User: The target is 3-oxoacyl-ACP reductase from Verrucomicrobiota, possibly just one domain of it, and the binder is an 85-residue minibinder.
Target sequence: MRFENQVAIVTGAGRGIGHAIAVRLAREGARVACVSRTEKNAEKTADEINAARAGAAKAYVVDVSNHTDVQRIGEQILSDFGRVNILVNNAGVTRAKLRMRLSPGEWGGGG
Starting binder sequence: DDDDEFSSEIEDYEIDGKEYSEFSFEYGDFSLSVRIKKNKKIAKKFSDLFKEFFDDDKSAEKFNPDDEKQLDELVDKFLEILDEQ

This is the structural model for those sequences.
Amino acid sequence: MRFENQVAIVTGAGRGIGHAIAVRLAREGARVACVSRTEKNAEKTADEINAARAGAAKAYVVDVSNHTDVQRIGEQILSDFGRVNILVNNAGVTRAKLRMRLSPGEWGGGG
Amino acid sequence: DDDDEFSSEIEDYEIDGKEYSEFSFEYGDFSLSVRIKKNKKIAKKFSDLFKEFFDDDKSAEKFNPDDEKQLDELVDKFLEILDEQ
């Protein structure tokens, strides 16, 4: 699969291009952290992915305008998945708050 | 002269000895960014892709994210670029 062993964080994953990217990455072998402002939106996308590929996605809820919560969720995702290779930020609060947040120790592989 | 104005940025940076590239774009209320391991060629390909879809001078019609075919085309090309890293 094209993205086997890749882990992606997708914010705004419950709708639009974020949803489409999350579903397509997972379909092609990635594991995906589906991040949304609401539990319903994040779980909807994660459930859709997991119905096709069990264990491929997990839902996370965060308001990306809340910097402390963004930090917590980023570290939780790293702990849960062990790595992050791709970050796609498609939240309505656009200024890529997560790009400054994620510690890079696990980026690009375990090694 | 619409409210919808395309802009984009490529930023490279280093965290804990590892380097990253981030492509970002904004078009009206729509925005997206992607961060990957540093790769200037990949970042440029993202820039060219999004200009093709969102730059008013290059597109005869506005991108409609509710049009599943247009969205699928954009996402297909987006994933192809990601796979090149």
What does the site look like, and how does the binder meet it?

Advisor: The enzyme belongs to fatty acid synthesis. The site joins a greasy patch (the target's F3, I17, A20, I21, L25, I86 and V88) to a strongly positive rim (R2, R24, K97, R99, R101). The binder lays its helix 2 over the greasy patch, pairs its strand 3 with the target's L87 and N89 through backbone hydrogen bonds, and points acids at the arginines. Both the complexes and the verdicts here are computed, by scoring modelled interfaces; nothing is measured. The starting design is the first baseline, and a candidate replaces it only if predicted to bind better.

User: First candidate: D16 sits in a loop against the target's P104, and D83, on helix 2, touches R2 and F3. Is it true that D to R at position 16 with D to H at position 83 would leave binding to the target unaffected?

Advisor: No, predicted binding drops, so the baseline stays. R16 has no steady contact. H83 keeps R2 and F3 and adds a side-chain hydrogen bond to R2's backbone. A likely reason is charge: two acids are lost, and one becomes an arginine, beside a positive rim.

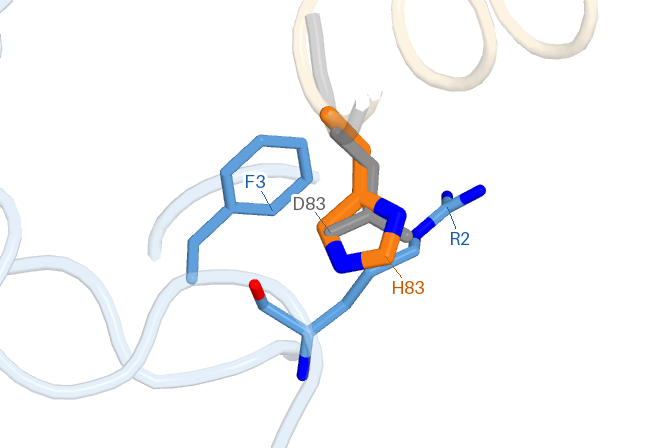
D to H at position 83, near the target's R2 and F3; the old side chain is gray, the new one orange and the target's residues blue. Here and below, any dashes link polar atoms that lie close in one sampled model; some don't hold up in repeat predictions, and the text doesn't count them.

User: Next, E22 on strand 2 only grazes the target's R99, while L82 on helix 2 rests on F3 and I86. Is the variant with E to A at position 22 and L to Q at position 82 a weaker or stronger partner for the target?

Advisor: Weaker, by prediction; the baseline is unchanged. A22 touches nothing steadily. Q82 still meets F3 and I86, but a polar amide probably suits that greasy spot less well. Elsewhere D16 loses P104 and F78 loses V88.

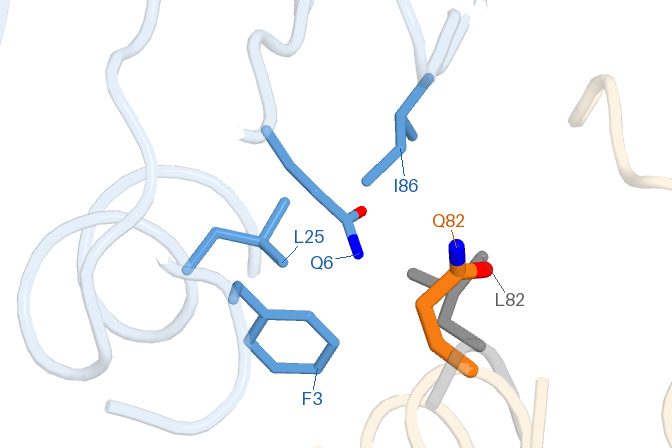
L to Q at position 82, beside the target's F3, L25 and I86.

User: Now four edits. D16 touches P104; F30 on strand 3 covers I17; R35, also on strand 3, bonds to L87 through its backbone and lies on L87 and W107; E80 on helix 2 just brushes R2. Give a verdict on D to E at 16, F to L at 30, R to Y at 35 and E to P at 80: tighter, looser, or same binding?

Advisor: Looser, and by a large predicted margin, so none is kept. E16, Y35 and P80 hold their old contacts, but L30 loses I17. Proline is also a poor fit within a helix, which may add to the damage. The edits can't be separated.

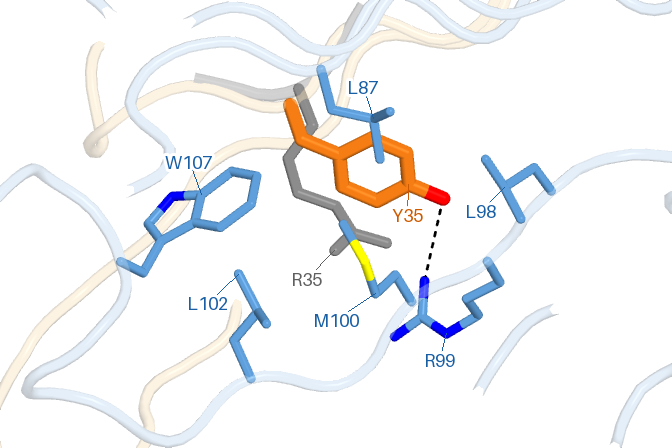
R to Y at position 35, with the target's L87, R99 and W107 among the residues drawn.

User: From the same baseline: F30 covers I17, K44 on helix 1 touches nothing, V75 on helix 2 nestles against A20, I21 and R24, and D83 meets R2 and F3. Might the variant with F to D at 30, K to I at 44, V to A at 75 and D to E at 83 be expected to bind the target more poorly?

Advisor: Yes, poorer binding is expected, and the baseline holds. D30 only grazes G92, and A75 keeps A20 alone. I44 still touches nothing. E83 gains a salt bridge with R2, and D72 gains one with R24, but the lost nonpolar contact probably costs more.

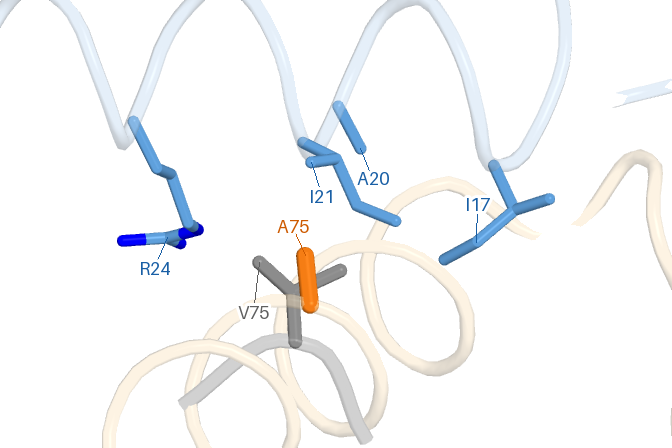
V to A at position 75, facing the target's I17, A20, I21 and R24.

User: S33 on strand 3 bonds backbone to backbone with N89, R35 is as before, D76 on helix 2 forms a salt bridge with R24, and D83 touches R2 and F3. Could I trouble you to assess whether S to A at 33, R to Y at 35, D to N at 76 and D to E at 83 turn this binder into a better or a worse binder?

Advisor: A worse binder, by prediction; nothing carries forward. A33 keeps its backbone bond, Y35 adds contact with R99, and E83 gains a salt bridge with R2. N76, however, has only a hydrogen bond to R24. Losing that charge pair may matter, though the contacts don't settle it.

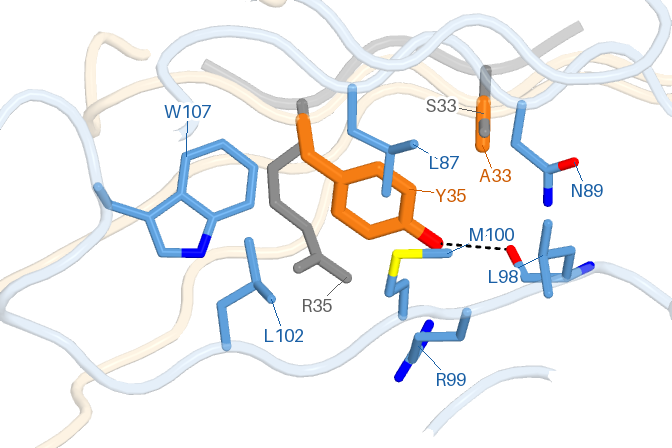
R to Y at position 35 and S to A at position 33, near the target's L87, N89 and R99.

User: K18 on strand 2 grazes P104, G105 and W107, and L79 on helix 2 sits on F3, R24 and L25. Is it true that K to F at 18 with L to Q at 79 would leave binding to the target unaffected?

Advisor: No, predicted binding drops sharply, and the baseline stands. The model no longer settles on a trustworthy complex, so there are no new contacts to read. A polar side chain in place of L79 is a plausible cause, but K18F came with it.

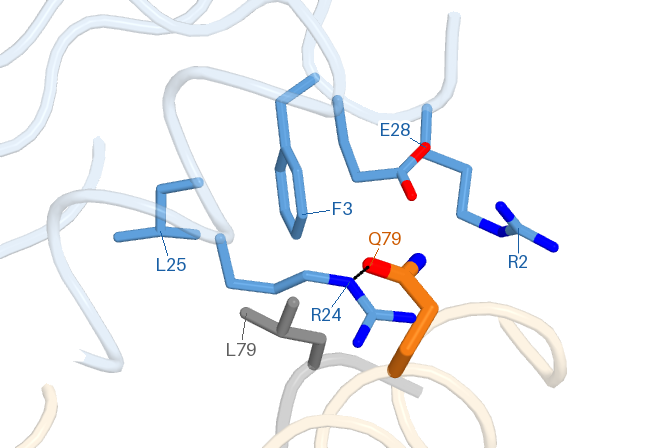
L to Q at position 79, around the target's F3, R24 and L25.

User: Here S33 pairs with N89, D72 on helix 2 grazes R24, D76 holds R24 in a salt bridge, and D83 meets R2 and F3. Is the variant with S to T at 33, D to I at 72, D to E at 76 and D to N at 83 a weaker or stronger partner for the target?

Advisor: Much weaker, by prediction, so the baseline remains. The binder shifts: T33 now pairs with L87, S31 takes over N89, and R35 loses its backbone bond. E76 keeps its salt bridge, I72 reaches A20, and N83 bonds to R2's backbone. The changed strand pairing probably hurts, but which edit causes it is unclear.

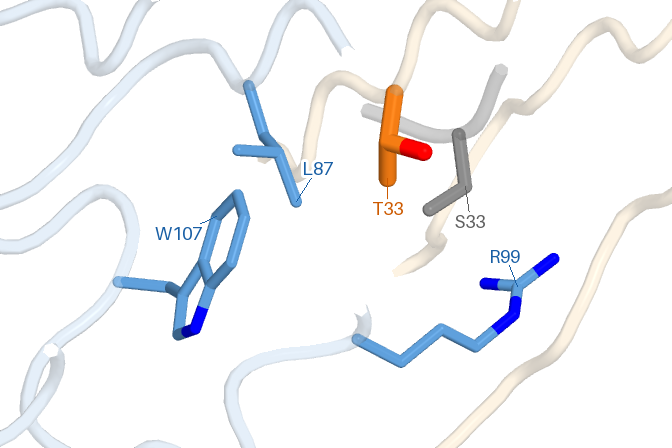
S to T at position 33, with the old binder laid onto the new pose, near the target's L87, R99 and W107.

User: S31 on strand 3 lightly touches N89, N90 and T94, and K58 sits in a loop away from the target. Give a verdict on S to A at 31 with K to V at 58: tighter, looser, or same binding?

Advisor: Tighter, by prediction, so A31 and V58 both join the baseline. A31 rests more firmly on T94, while V58 still touches nothing. L32 gives up I17. Small, nonpolar alanine may suit this edge, but the contacts explain the gain only in part.

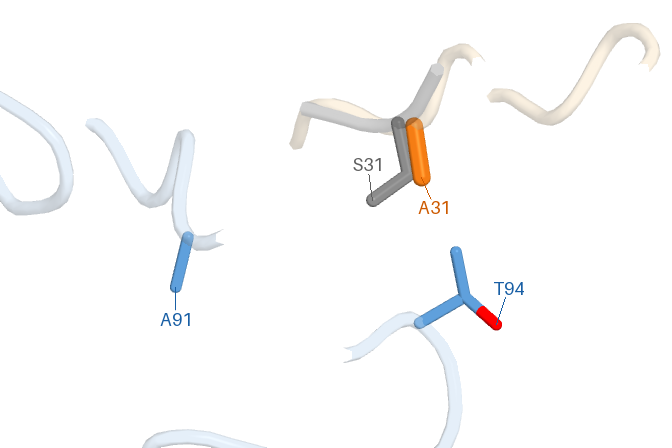
S to A at position 31, close to the target's A91 and T94.

User: On the new baseline, I15 on strand 1 lies on R101, V75 on A20, I21 and R24, F78 on I21 and V88, and D83 on R2 and F3. Might the variant with I to Q at 15, V to Y at 75, F to I at 78 and D to P at 83 be expected to bind the target more poorly?

Advisor: Yes, far poorer binding is expected; the baseline keeps A31 and V58 only. No reliable complex emerges, so the new contacts are unknown. Tyrosine is much bulkier than the valine it replaces, which may be part of the trouble.

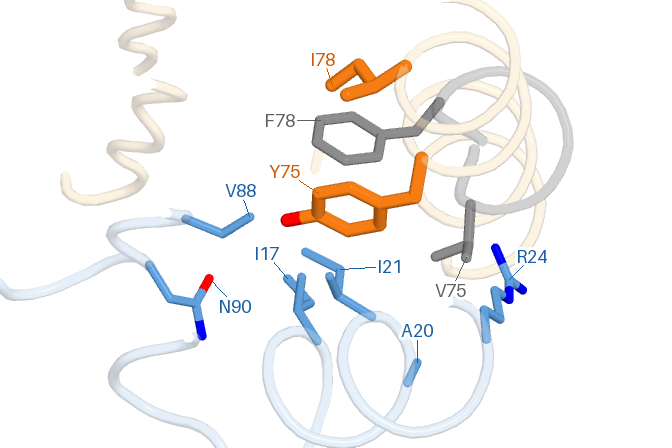
V to Y at position 75 and F to I at position 78, near the target's A20, I21, R24 and V88.

User: Y13 on strand 1 grazes R99. On strand 3, L32 covers V88 and N90, S33 pairs with N89, and V34 brushes I86, L87 and V88. Could I trouble you to assess whether Y to H at 13, L to I at 32, S to M at 33 and V to Y at 34 turn this binder into a better or a worse binder?

Advisor: A much worse binder, by prediction; the baseline is untouched. The pose shifts, and R35 loses L87 altogether. M33 keeps N89 and adds R99, but I32 only grazes its neighbours, Y34 barely meets L87, and H13 has no steady contact. Three adjacent changes in the pairing strand probably disturb it.

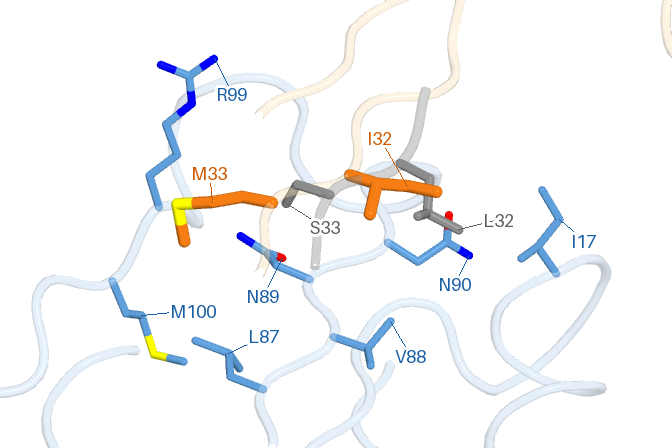
S to M at position 33 and L to I at position 32, beside the target's V88, N89, N90 and R99.

User: K37 at the far end of strand 3 grazes N85, V75 meets A20, I21 and R24, E80 brushes R2, and L82 covers F3 and I86. Is it true that K to R at 37, V to P at 75, E to D at 80 and L to M at 82 would leave binding to the target unaffected?

Advisor: No, predicted binding falls a long way, and the baseline stays. R37 reaches S103 and P104, D80 gains a salt bridge with R2, and M82 adds W107. Yet P75 keeps only A20, and the pose shifts. Proline inside helix 2 is the likeliest culprit.

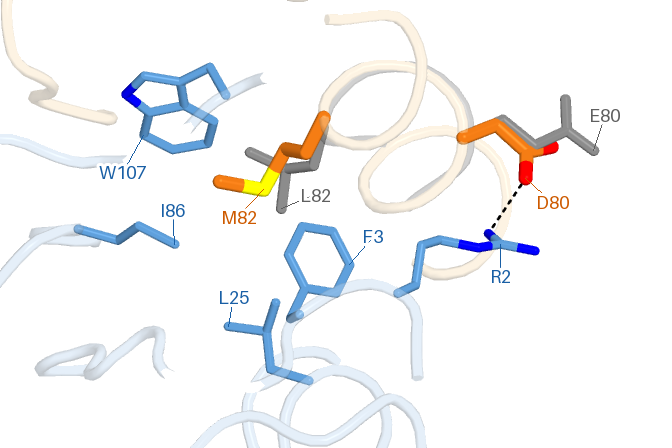
L to M at position 82 and E to D at position 80, around the target's R2, F3, I86 and W107.

User: I36 on strand 3 grazes N85, and F63 in a loop grazes I17. Is the variant with I to M at 36 and F to Y at 63 a weaker or stronger partner for the target?

Advisor: Much weaker, by prediction, so neither edit is kept. M36 touches N85 as lightly as before, Y63 loses I17, and R35 loses a hydrogen bond to L98's backbone. These small changes don't explain so large a drop.

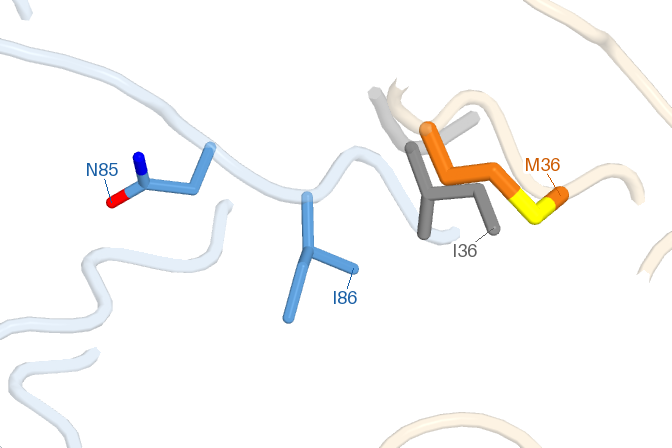
I to M at position 36, near the target's N85 and I86.

User: E26 on strand 2 grazes T94. R35 bonds to L87 through its backbone, covers L87 and L102, and bonds through its side chain to the backbones of L98 and M100, but lies close to R99. K51 on helix 1 and P65 in a loop touch nothing. Give a verdict on E to K at 26, R to Q at 35, K to R at 51 and P to V at 65: tighter, looser, or same binding?

Advisor: Tighter, by prediction; all four edits join the baseline. Q35 keeps L87 and the bond to M100's backbone. K26 lies on V93, V65 reaches G16, and Y13 and I15 now rest on R99. R51 touches nothing. Removing a positive charge beside R99 probably helps, though no edit is isolated.

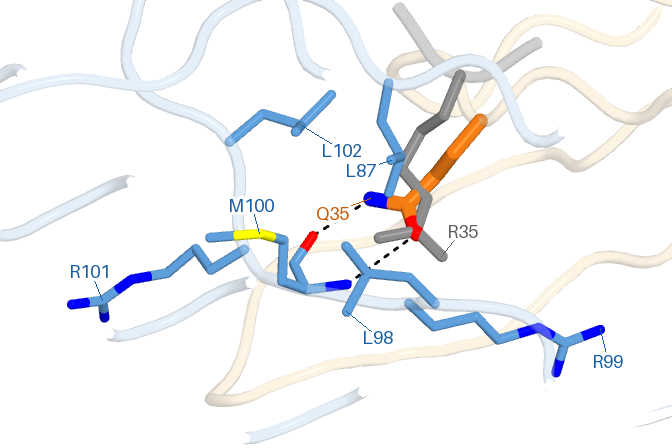
R to Q at position 35, among the target's L87, R99 and M100.

User: Against this baseline, D16 grazes R101, E22 forms salt bridges with K97 and R99, D72 grazes R24, and L82 covers F3 and I86. Might the variant with D to E at 16, E to K at 22, D to P at 72 and L to I at 82 be expected to bind the target more poorly?

Advisor: Yes, far poorer binding is expected, and the baseline stands. K22 now sits near R101, like charge against like, which probably hurts. E16 and P72 have no steady contact, I82 keeps F3 and I86, and the pose shifts, costing E11 its salt bridge with R99.

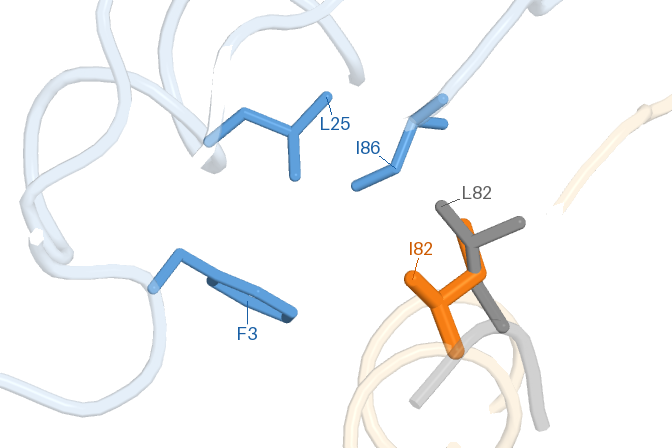
L to I at position 82, beside the target's F3, L25 and I86.

User: F63 grazes I17, and L79 covers F3, R24 and L25. Could I trouble you to assess whether F to M at 63 with L to N at 79 turns this binder into a better or a worse binder?

Advisor: A much worse binder, by prediction; the baseline is unchanged. Again the model finds no dependable complex, so contacts can't be compared. Polar asparagine is probably a poor substitute for leucine here, though F63M may contribute.

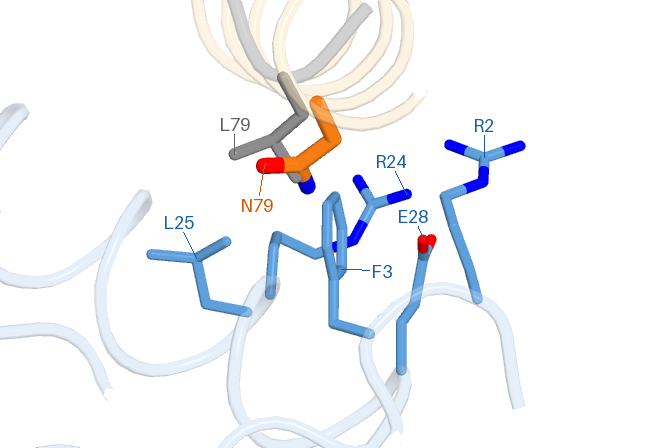
L to N at position 79, near the target's F3, R24 and L25.

User: K18 now lies on R101, and L79 is as before. Is it true that K to S at 18 with L to V at 79 would leave binding to the target unaffected?

Advisor: Yes, essentially unaffected, by prediction, so the baseline stays as it is. S18 only grazes R101. V79 keeps F3 and R24 but loses L25, while D72 and D83 gain salt bridges with R24 and R2. Valine is still nonpolar, which may be why the position tolerates it.

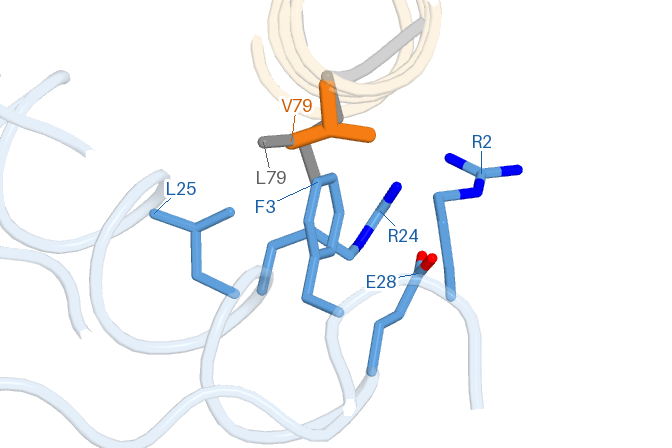
L to V at position 79, around the target's F3, R24 and L25.

User: Which sequence stands at the end?

Advisor: The baseline with S31A, K58V, E26K, R35Q, K51R and P65V, predicted to bind better than the start.
Final binder sequence: DDDDEFSSEIEDYEIDGKEYSEFSFKYGDFALSVQIKKNKKIAKKFSDLFREFFDDDVSAEKFNVDDEKQLDELVDKFLEILDEQ

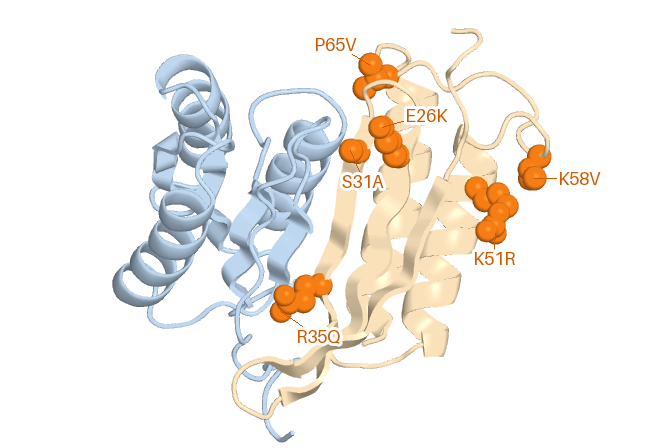
The whole final complex, with the target pale blue, the binder pale orange and the side chains that differ from the start shown as orange spheres.

User: So what does this target want from a binder?

Advisor: The predictions favor a nonpolar helix 2: L71, L74, V75, F78, L79 and L82 against the target's F3, I17, A20, I21, L25, I86 and V88. Position 79 is the clearest case: both candidates with a polar residue there lose a reliable complex, while one with valine holds level. At 75, alanine, tyrosine and proline all appear in losing candidates, so valine looks best kept. On strand 3, F30 covers I17, while S33 and Q35 pair with N89 and L87. Every candidate that changes S33 does worse, though always alongside other edits.

Toward the positive rim, acids look right: E11 and E22 for R99, and D76 for R24. Q35 appears in a gain where arginine had sat near R99, yet K26 arrives in that same candidate, so positive charge isn't barred everywhere. An added salt bridge is no guarantee either: glutamate at 83 gains one with R2 in two candidates that still do worse.

Above all, avoid proline in helix 2. All four candidates that place one there, at 72, 75, 80 or 83, are predicted to be far worse, although each carries other edits too.